The starting design is a 65-residue helical minibinder, modelled against an arylesterase from Pseudomonadota.

Starting binder: MIDELVAILKNSKDPEEKFDAFRKLKKEAPKEEFLEIMKELLESGEIDELQKNLFEPVYEYVKSQ

Target: MTKIHRQTAGNQFNKTKPLFKLSFAVLFVLSLLSCESQQEAGNPNQQLAQTAQQTTQDVNEAQSVKHEFFTILALGDSLTEGLGVKQDGNYPALLQQALHQQGYPQVKVINSGLSGETSSGLKNRLDWVLQLKPDLTILNIGANDAMRGLPLKLTTDNINNIIERIQAANSQVVLAGMQIYDNLGQEYVVGFKDMYPKLAKQHDLLMIPFFLEHVAGDPKLNQADMIHPTAAGYEIIVERNVLPTVLPLIKPLNN

Co-folded model of the target and the binder:
Amino acid sequence: MTKIHRQTAGNQFNKTKPLFKLSFAVLFVLSLLSCESQQEAGNPNQQLAQTAQQTTQDVNEAQSVKHEFFTILALGDSLTEGLGVKQDGNYPALLQQALHQQGYPQVKVINSGLSGETSSGLKNRLDWVLQLKPDLTILNIGANDAMRGLPLKLTTDNINNIIERIQAANSQVVLAGMQIYDNLGQEYVVGFKDMYPKLAKQHDLLMIPFFLEHVAGDPKLNQADMIHPTAAGYEIIVERNVLPTVLPLIKPLNN
Amino acid sequence: MIDELVAILKNSKDPEEKFDAFRKLKKEAPKEEFLEIMKELLESGEIDELQKNLFEPVYEYVKSQ
């Protein structure tokens, strides 16, 4: 991706975050309307131009059907599902809202979180999920494996398989890194943390270094269990952790 | 409510709608009713193999609790 970040409005992104609307060319102001105003009966050059535009229109319609929405699949467990918060306060909903406010109304974010799920469970349902034909998948899985004390090699192998299958289904992958408390021994804790950047490097993925960065450990941003974010915690997760990683992949849709 | 969710699981052509109905059923139905519904769906032949791969691991986990 050579020059995806040449944006004349880049500084506006930093000035007034919630209300910046990127100058968004209406993709539906079609050259076809311009060509219709130029139609003249019996003009061979206009007939050739109409034929070429019809061919271009047919190709664009096929591409439009394939890409009616840019679909982001939020794939994972209770942190993705939004356990304990209202549907409009979880991270998939807030991410969609933030992307729409950034000028990407064509983006749909699908919440495919299932509370309590391990990497094995996600692997088993993956073909079901891929019926949604995502363009981009944000994958956040593995914390429940660790909480259950499952072997790190099993978790690593499962996530590797999941990434490969998502990529084979023509979806980009963003991997969300996770960390756990030191109740399983230092070797396991370090190995679990390091699994995510190793997998991201192996598969050439963008990565959210730590999904719960800026939120983990703060009682004002977590529910009483100190594990699951509040709605306020999810706002920070989206603004500070998720959106900065995802937005570079979305910007080409408008440029 | 529960009957409507079960009807979605059997009849919807939309995978997203089906998944939403499944999660709502798992969250809101009493455990024993959830297990009975899942068992009937898994045994009935009314769901395809992809739905079975989603439902069966969850059924077994909830049953073991």
């Amino acid at each position: 991706m050579t020059k995806i970040h040449r944006q004349t409005a880049g500084n506006q992104f930093n000035k007034t975050k919630p209300l910046f609307k990127l100058s968004f060319a209406v993709l539906f102001v079609l050259s076809l309307l311009s060509c219709e105003s130029q139609q003249e009966a019996g003009n061979p050059n206009q007939q050739l131009a109409q034929t070429a535009q019809q061919t271009t229109q047919d190709v664009n319609e096929a591409q439009s059907v394939k890409h009616e929405f840019f679909t982001i699949l939020a794939l994972g467990d209770s942190l993705t599902e939004g356990l304990g918060v209202k549907q409009d306060g979880n991270y998939p909903a807030l991410l969609q809202q933030a992307l729409h406010q950034q000028g990407y109304p064509q983006v749909k974010v699908i919440n495919s979180g299932l509370s309590g799920e391990t990497s094995s469970g996600l692997k088993n349902r993956l073909d079901w999920v891929l019926q949604l034909k995502p363009d981009l998948t944000i994958l956040n899985i593995g914390a429940n494996d660790a909480m259950r004390g499952l072997p790190l090699k099993l978790t690593t192998d499962n996530i590797n398989n999941i990434i490969e299958r998502i990529q084979a289904a023509n979806s980009q992958v963003v991997l969300a890194g996770m960390q756990i408390y030191d109740n399983l021994g230092q070797e396991y804790v370090v190995g679990f943390k390091d699994m995510y950047p190793k997998l991201a490097k192996q598969h050439d993925l963008l990565m959210i270094p730590f999904f719960l960065e800026h939120v983990a450990g703060d009682p004002k941003l977590n529910q009483a269990d100190m594990i699951h974010p509040t709605a306020a915690g999810y706002e920070i997760i989206v603004e500070r952790n998720v959106l900065p990683t995802v937005l570079p992949l979305i910007k080409p849709l408008n440029n | 409510m529960i009957d409507e969710l079960v009807a979605i699981l059997k009849n919807s052509k939309d995978p997203e709608e089906k998944f939403d109905a499944f999660r709502k059923l798992k969250k809101e139905a009493p455990k024993e009713e959830f297990l009975e519904i899942m068992k009937e769906l898994l045994e009935s032949g009314e769901i395809d193999e992809l739905q079975k791969n989603l439902f069966e691991p969850v059924y077994e986990y909830v049953k073991s609790q």

The binder sits on its second and fourth helices. From helix 2, Pro15 and Lys18 meet target Trp128, while Phe19, Phe22 and Arg23 cover the target strand and loop from Asn111 to Leu114. From helix 4, Leu50, Gln51 and Leu54 also gather around target Trp128. All structures and binding effects described here come from computation, with no experimental measurement. Each mutant is compared with the baseline, the best design so far.

## Mutant 1: Leu50Pro

Leu50Pro sharply decreases predicted affinity. Binder Leu50 rests against target Asp127, Trp128 and Gln131, and with proline no reliable complex is predicted. Proline offers less nonpolar surface and lacks a backbone NH, so it may both shrink the contact and disturb helix 4. Leucine stays.

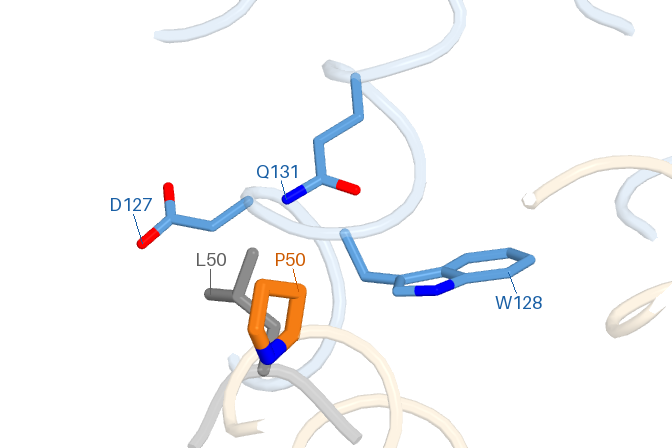
Leu50Pro, with the old side chain in gray, the new one in orange, and target Asp127, Trp128 and Gln131 in blue. These views use one predicted model apiece and draw its polar contacts as dashes; some don't hold up in repeat predictions, and the text doesn't count them.

## Mutant 2: Phe19Tyr

With Phe19Tyr, predicted affinity decreases greatly. The binder's phenyl ring lies against target Ser112, Gly113, Leu114 and Arg125, whereas the mutant cannot be placed with confidence. Tyrosine adds only a hydroxyl, suggesting that this spot has little room for an extra polar group. The baseline is unchanged.

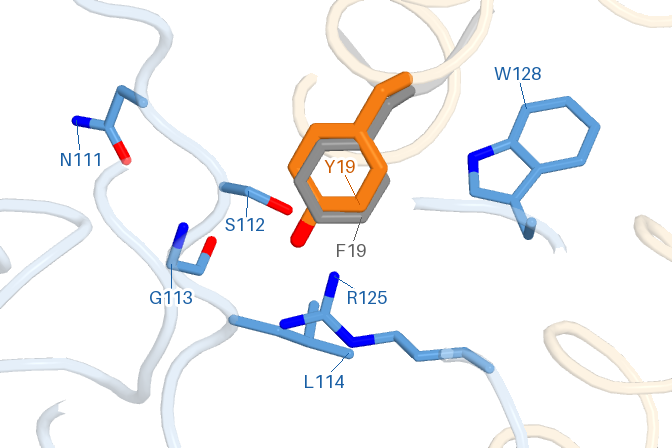
Phe19Tyr overlaid on the baseline pose, near target Ser112, Gly113, Leu114 and Arg125.

## Mutant 3: Glu16Trp

Glu16Trp causes a large decrease in predicted affinity and is dropped. Binder Glu16 forms a salt bridge with target Lys108 and touches Ile110. The mutant's placement is uncertain, and either the lost charge or the bulk of the indole could be responsible.

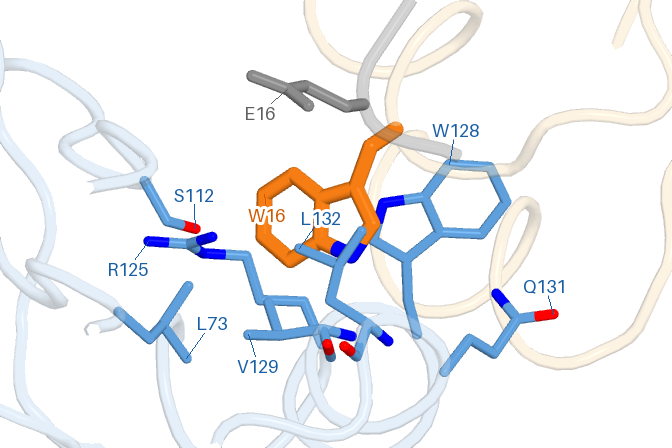
Glu16Trp overlaid on the baseline pose, with target residues including Trp128, Gln131 and Leu132.

## Mutant 4: Leu54Asp

For Leu54Asp, predicted affinity falls steeply. Binder Leu54 nestles against target Arg125 and Trp128, but aspartate yields no dependable binding mode. Despite the nearby arginine, a short carboxylate is probably costly to bury and a poor replacement for nonpolar contact. Leucine is retained.

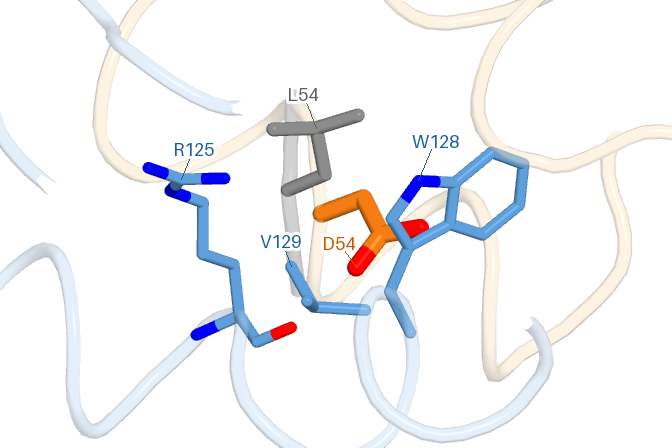
Leu54Asp superimposed on the baseline pose, beside target Arg125, Trp128 and Val129.

## Mutant 5: Arg23Gln

Arg23Gln strongly decreases predicted affinity. Binder Arg23 contacts target Glu81, Asn111 and Leu114, and hydrogen bonds to the Asn111 side chain and the backbone of Asn111 and Gly113. With glutamine, the complex is poorly defined. A shorter, neutral amide probably cannot reproduce this network, and arginine stays.

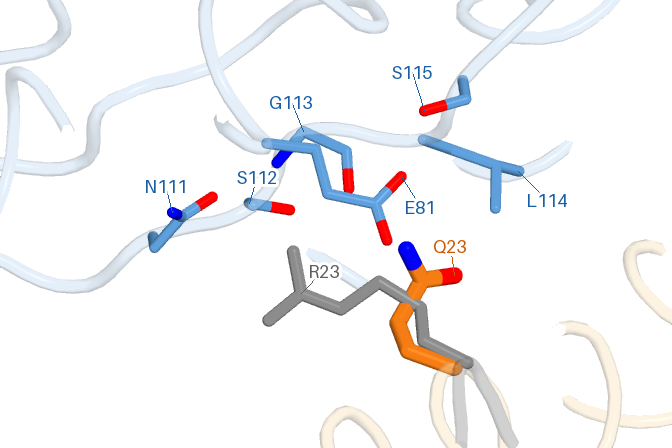
Arg23Gln overlaid on the baseline pose, near target Glu81, Asn111, Gly113 and Leu114.

## Mutant 6: Arg23Tyr

Arg23Tyr also brings a large decrease in predicted affinity. Tyrosine hydrogen bonds to target Ser112 and Arg125 and touches Leu114 and Trp128, but arginine's bonds are gone. The binder shifts, and its Pro15 and Lys18 leave target Trp128. The new contacts apparently cannot repay these losses, and the mutation is discarded.

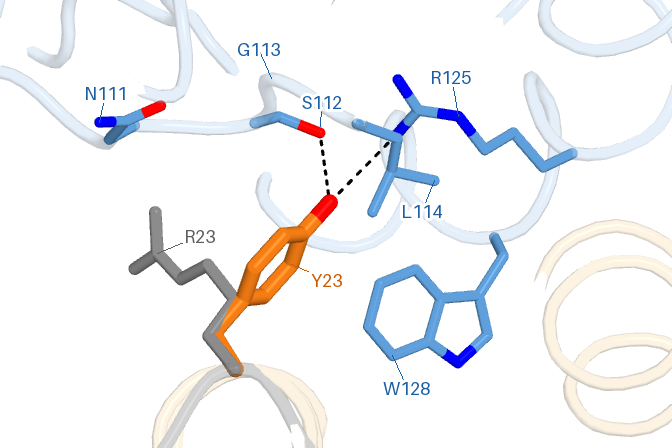
Arg23Tyr with the baseline laid onto the mutant's pose, near target Asn111, Ser112, Arg125 and Trp128.

## Mutant 7: Arg23Asn

With Arg23Asn, predicted affinity again decreases sharply, and no trustworthy pose emerges. Asparagine is even shorter than glutamine. Together, the replacements suggest that bonding to target Asn111 and Gly113 depends on arginine's reach and its guanidinium group. The baseline keeps Arg23.

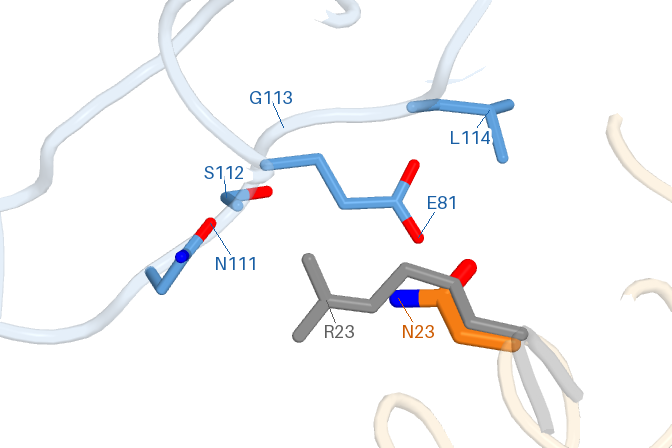
Arg23Asn superimposed on the baseline pose, with target Glu81 and Asn111 through Leu114.

## Mutant 8: Phe19Thr

Phe19Thr decreases predicted affinity by a wide margin and leaves the binder's position unresolved. A small polar side chain is unlikely to cover the surface from target Ser112 to Arg125 as the ring does, and threonine's beta branch is also unfavorable in helices. Phenylalanine remains.

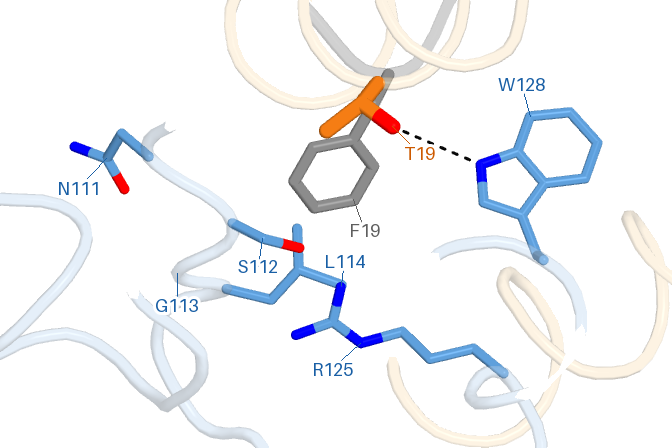
Phe19Thr beside target Asn111 through Leu114, Arg125 and Trp128.

## Mutant 9: Leu35Ile

Leu35Ile leaves predicted affinity essentially unchanged. The position lies on binder helix 3, where neither side chain makes a lasting contact with the target. Although the pose shifts, a conservative swap away from the interface seems to matter little. It is not carried forward.

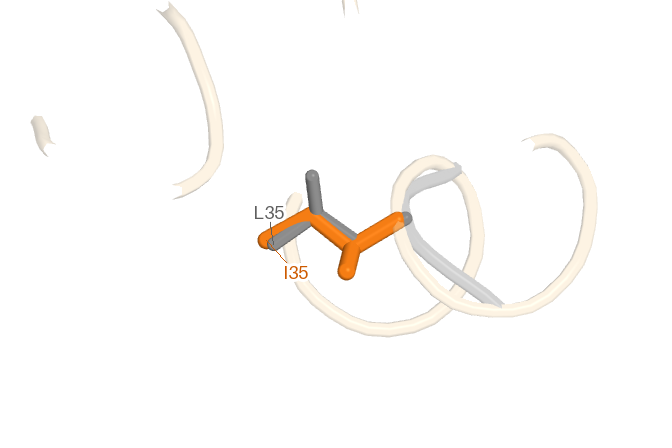
Leu35Ile with the baseline laid onto the mutant's pose, and no target residue near enough to draw.

## Mutant 10: Lys26Gln

Lys26Gln produces a steep decrease in predicted affinity. Lys26, on binder helix 2, only grazes target Leu114 and Ser115, while glutamine brushes Leu114 alone in a shifted pose. Such faint contacts do not explain so large an effect. The starting design remains the baseline.

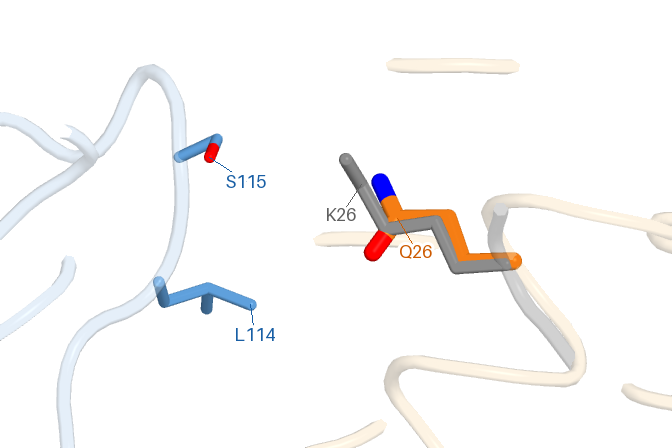
Lys26Gln next to target Leu114 and Ser115.

## Mutant 11: Lys27Arg

Lys27Arg increases predicted affinity. Lysine at this helix 2 position has no consistent partner on the target, but arginine forms a salt bridge with target Glu81. Both are positive, so the gain probably comes from geometry: arginine reaches slightly farther, and its flat guanidinium pairs well with a carboxylate. This mutant becomes the baseline.

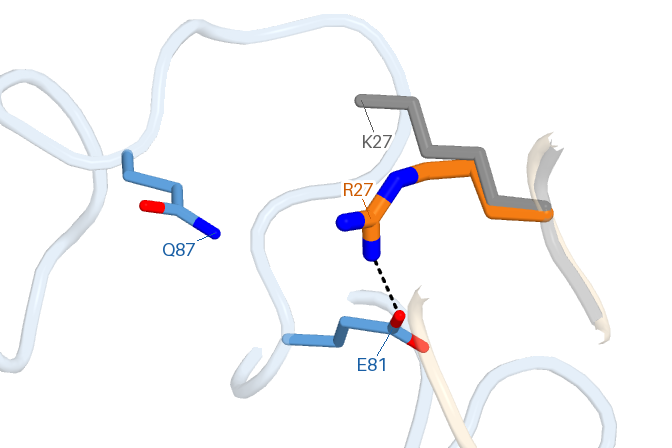
Lys27Arg with the earlier binder laid onto the mutant's pose, near target Glu81 and Gln87.

## Mutant 12: Pro15Ile

With Pro15Ile added, predicted affinity increases again. Isoleucine keeps proline's contacts with target Trp128 and Gln131 and extends to Leu132, plausibly covering this largely nonpolar patch better. Elsewhere, binder Lys26 gains a hydrogen bond to the backbone of target Ser115, and binder Phe19 regains the contact with target Leu114 seen in the starting design. These may contribute too. The baseline now carries Ile15 and Arg27.

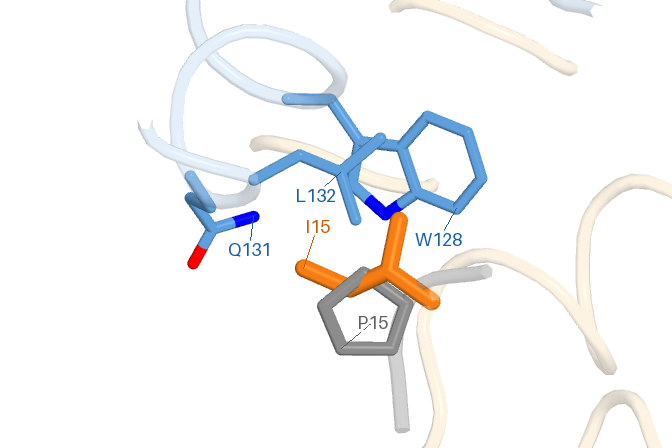
Pro15Ile beside target Trp128, Gln131 and Leu132.

## Mutant 13: Leu54Tyr

Leu54Tyr greatly decreases predicted affinity. Tyrosine still meets target Arg125 and Trp128, reaches Val129, and hydrogen bonds to Ser112 and Arg125. However, the binder moves, and its Phe19 trades target Gly113, Leu114 and Arg125 for Val129 and Leu132. The larger side chain seems to make its contacts at the expense of Phe19, and Leu54 is kept.

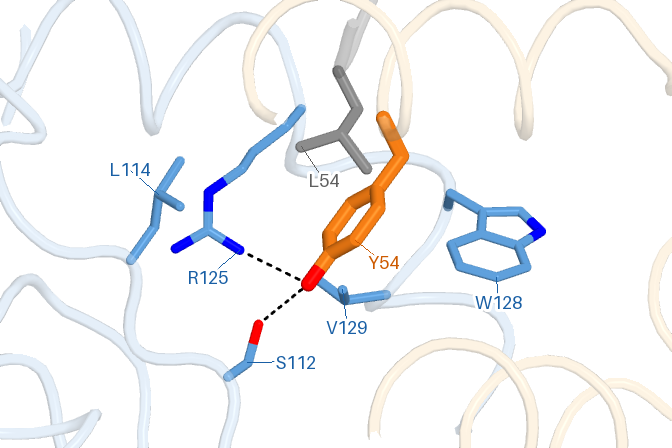
Leu54Tyr among target Ser112, Leu114, Arg125, Trp128 and Val129.

## Mutant 14: Phe19Tyr on the current baseline

Phe19Tyr, now alongside Ile15 and Arg27, once more decreases predicted affinity sharply. Tyrosine hydrogen bonds to target Ser112, but leaves Gly113, Leu114 and Arg125 for Ile110 and Leu132. Binder Phe22 also loses target Leu114, and binder Arg23 loses a hydrogen bond to target Asn111. Accommodating the hydroxyl appears to unseat the ring and its neighbors, so the mutation is rejected.

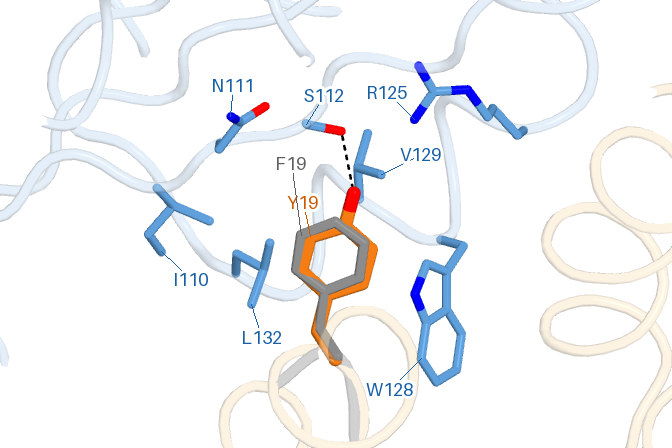
Phe19Tyr with the baseline laid onto the mutant's pose, near target Ile110, Ser112, Trp128 and Leu132.

## Mutant 15: Ile15Ala

Ile15Ala leads to a large decrease in predicted affinity. Alanine still touches target Trp128 but falls short of Gln131 and Leu132. This suggests that isoleucine helps through its nonpolar bulk, and that simply removing proline is not enough. Ile15 stays.

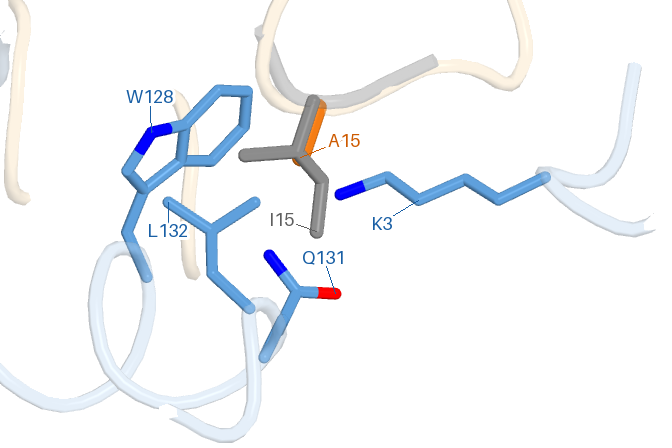
Ile15Ala with target residues including Trp128, Gln131 and Leu132.

## The best design and what the target favors

The best design combines Pro15Ile and Lys27Arg. Its predicted affinity is far higher than that of the starting design, and its interface is modelled with confidence.

Final binder: MIDELVAILKNSKDIEEKFDAFRKLKREAPKEEFLEIMKELLESGEIDELQKNLFEPVYEYVKSQ

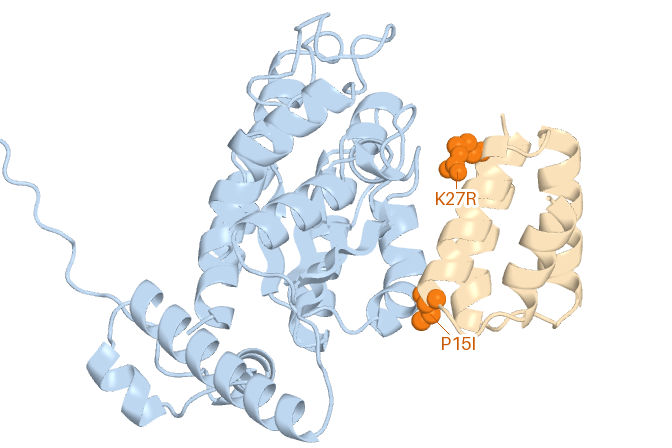
The final complex, with the target in pale blue, the binder in pale orange, and the Ile15 and Arg27 side chains as orange spheres.

The predictions favor aliphatic side chains against the target helix around Trp128: isoleucine at binder position 15, large enough to reach target Leu132, and leucines at binder positions 50 and 54. Over the neighboring strand and loop, they favor an unsubstituted phenyl ring at position 19 and an arginine at 23 that hydrogen bonds to the target backbone. Complementary charges complete the site, with binder Glu16 facing target Lys108 and binder Arg27 facing target Glu81. Binder Lys26 is also worth keeping, though its role is less clear.

The changes to avoid, by these predictions, are alanine at 15, tryptophan at 16, hydroxyl-bearing residues at 19, amides or tyrosine at 23, glutamine at 26, proline at 50, and aspartate or tyrosine at 54. New hydrogen bonds alone are a poor guide, since several mutants form them while losing predicted affinity. The favored mutations add contacts while preserving the core of the existing interface.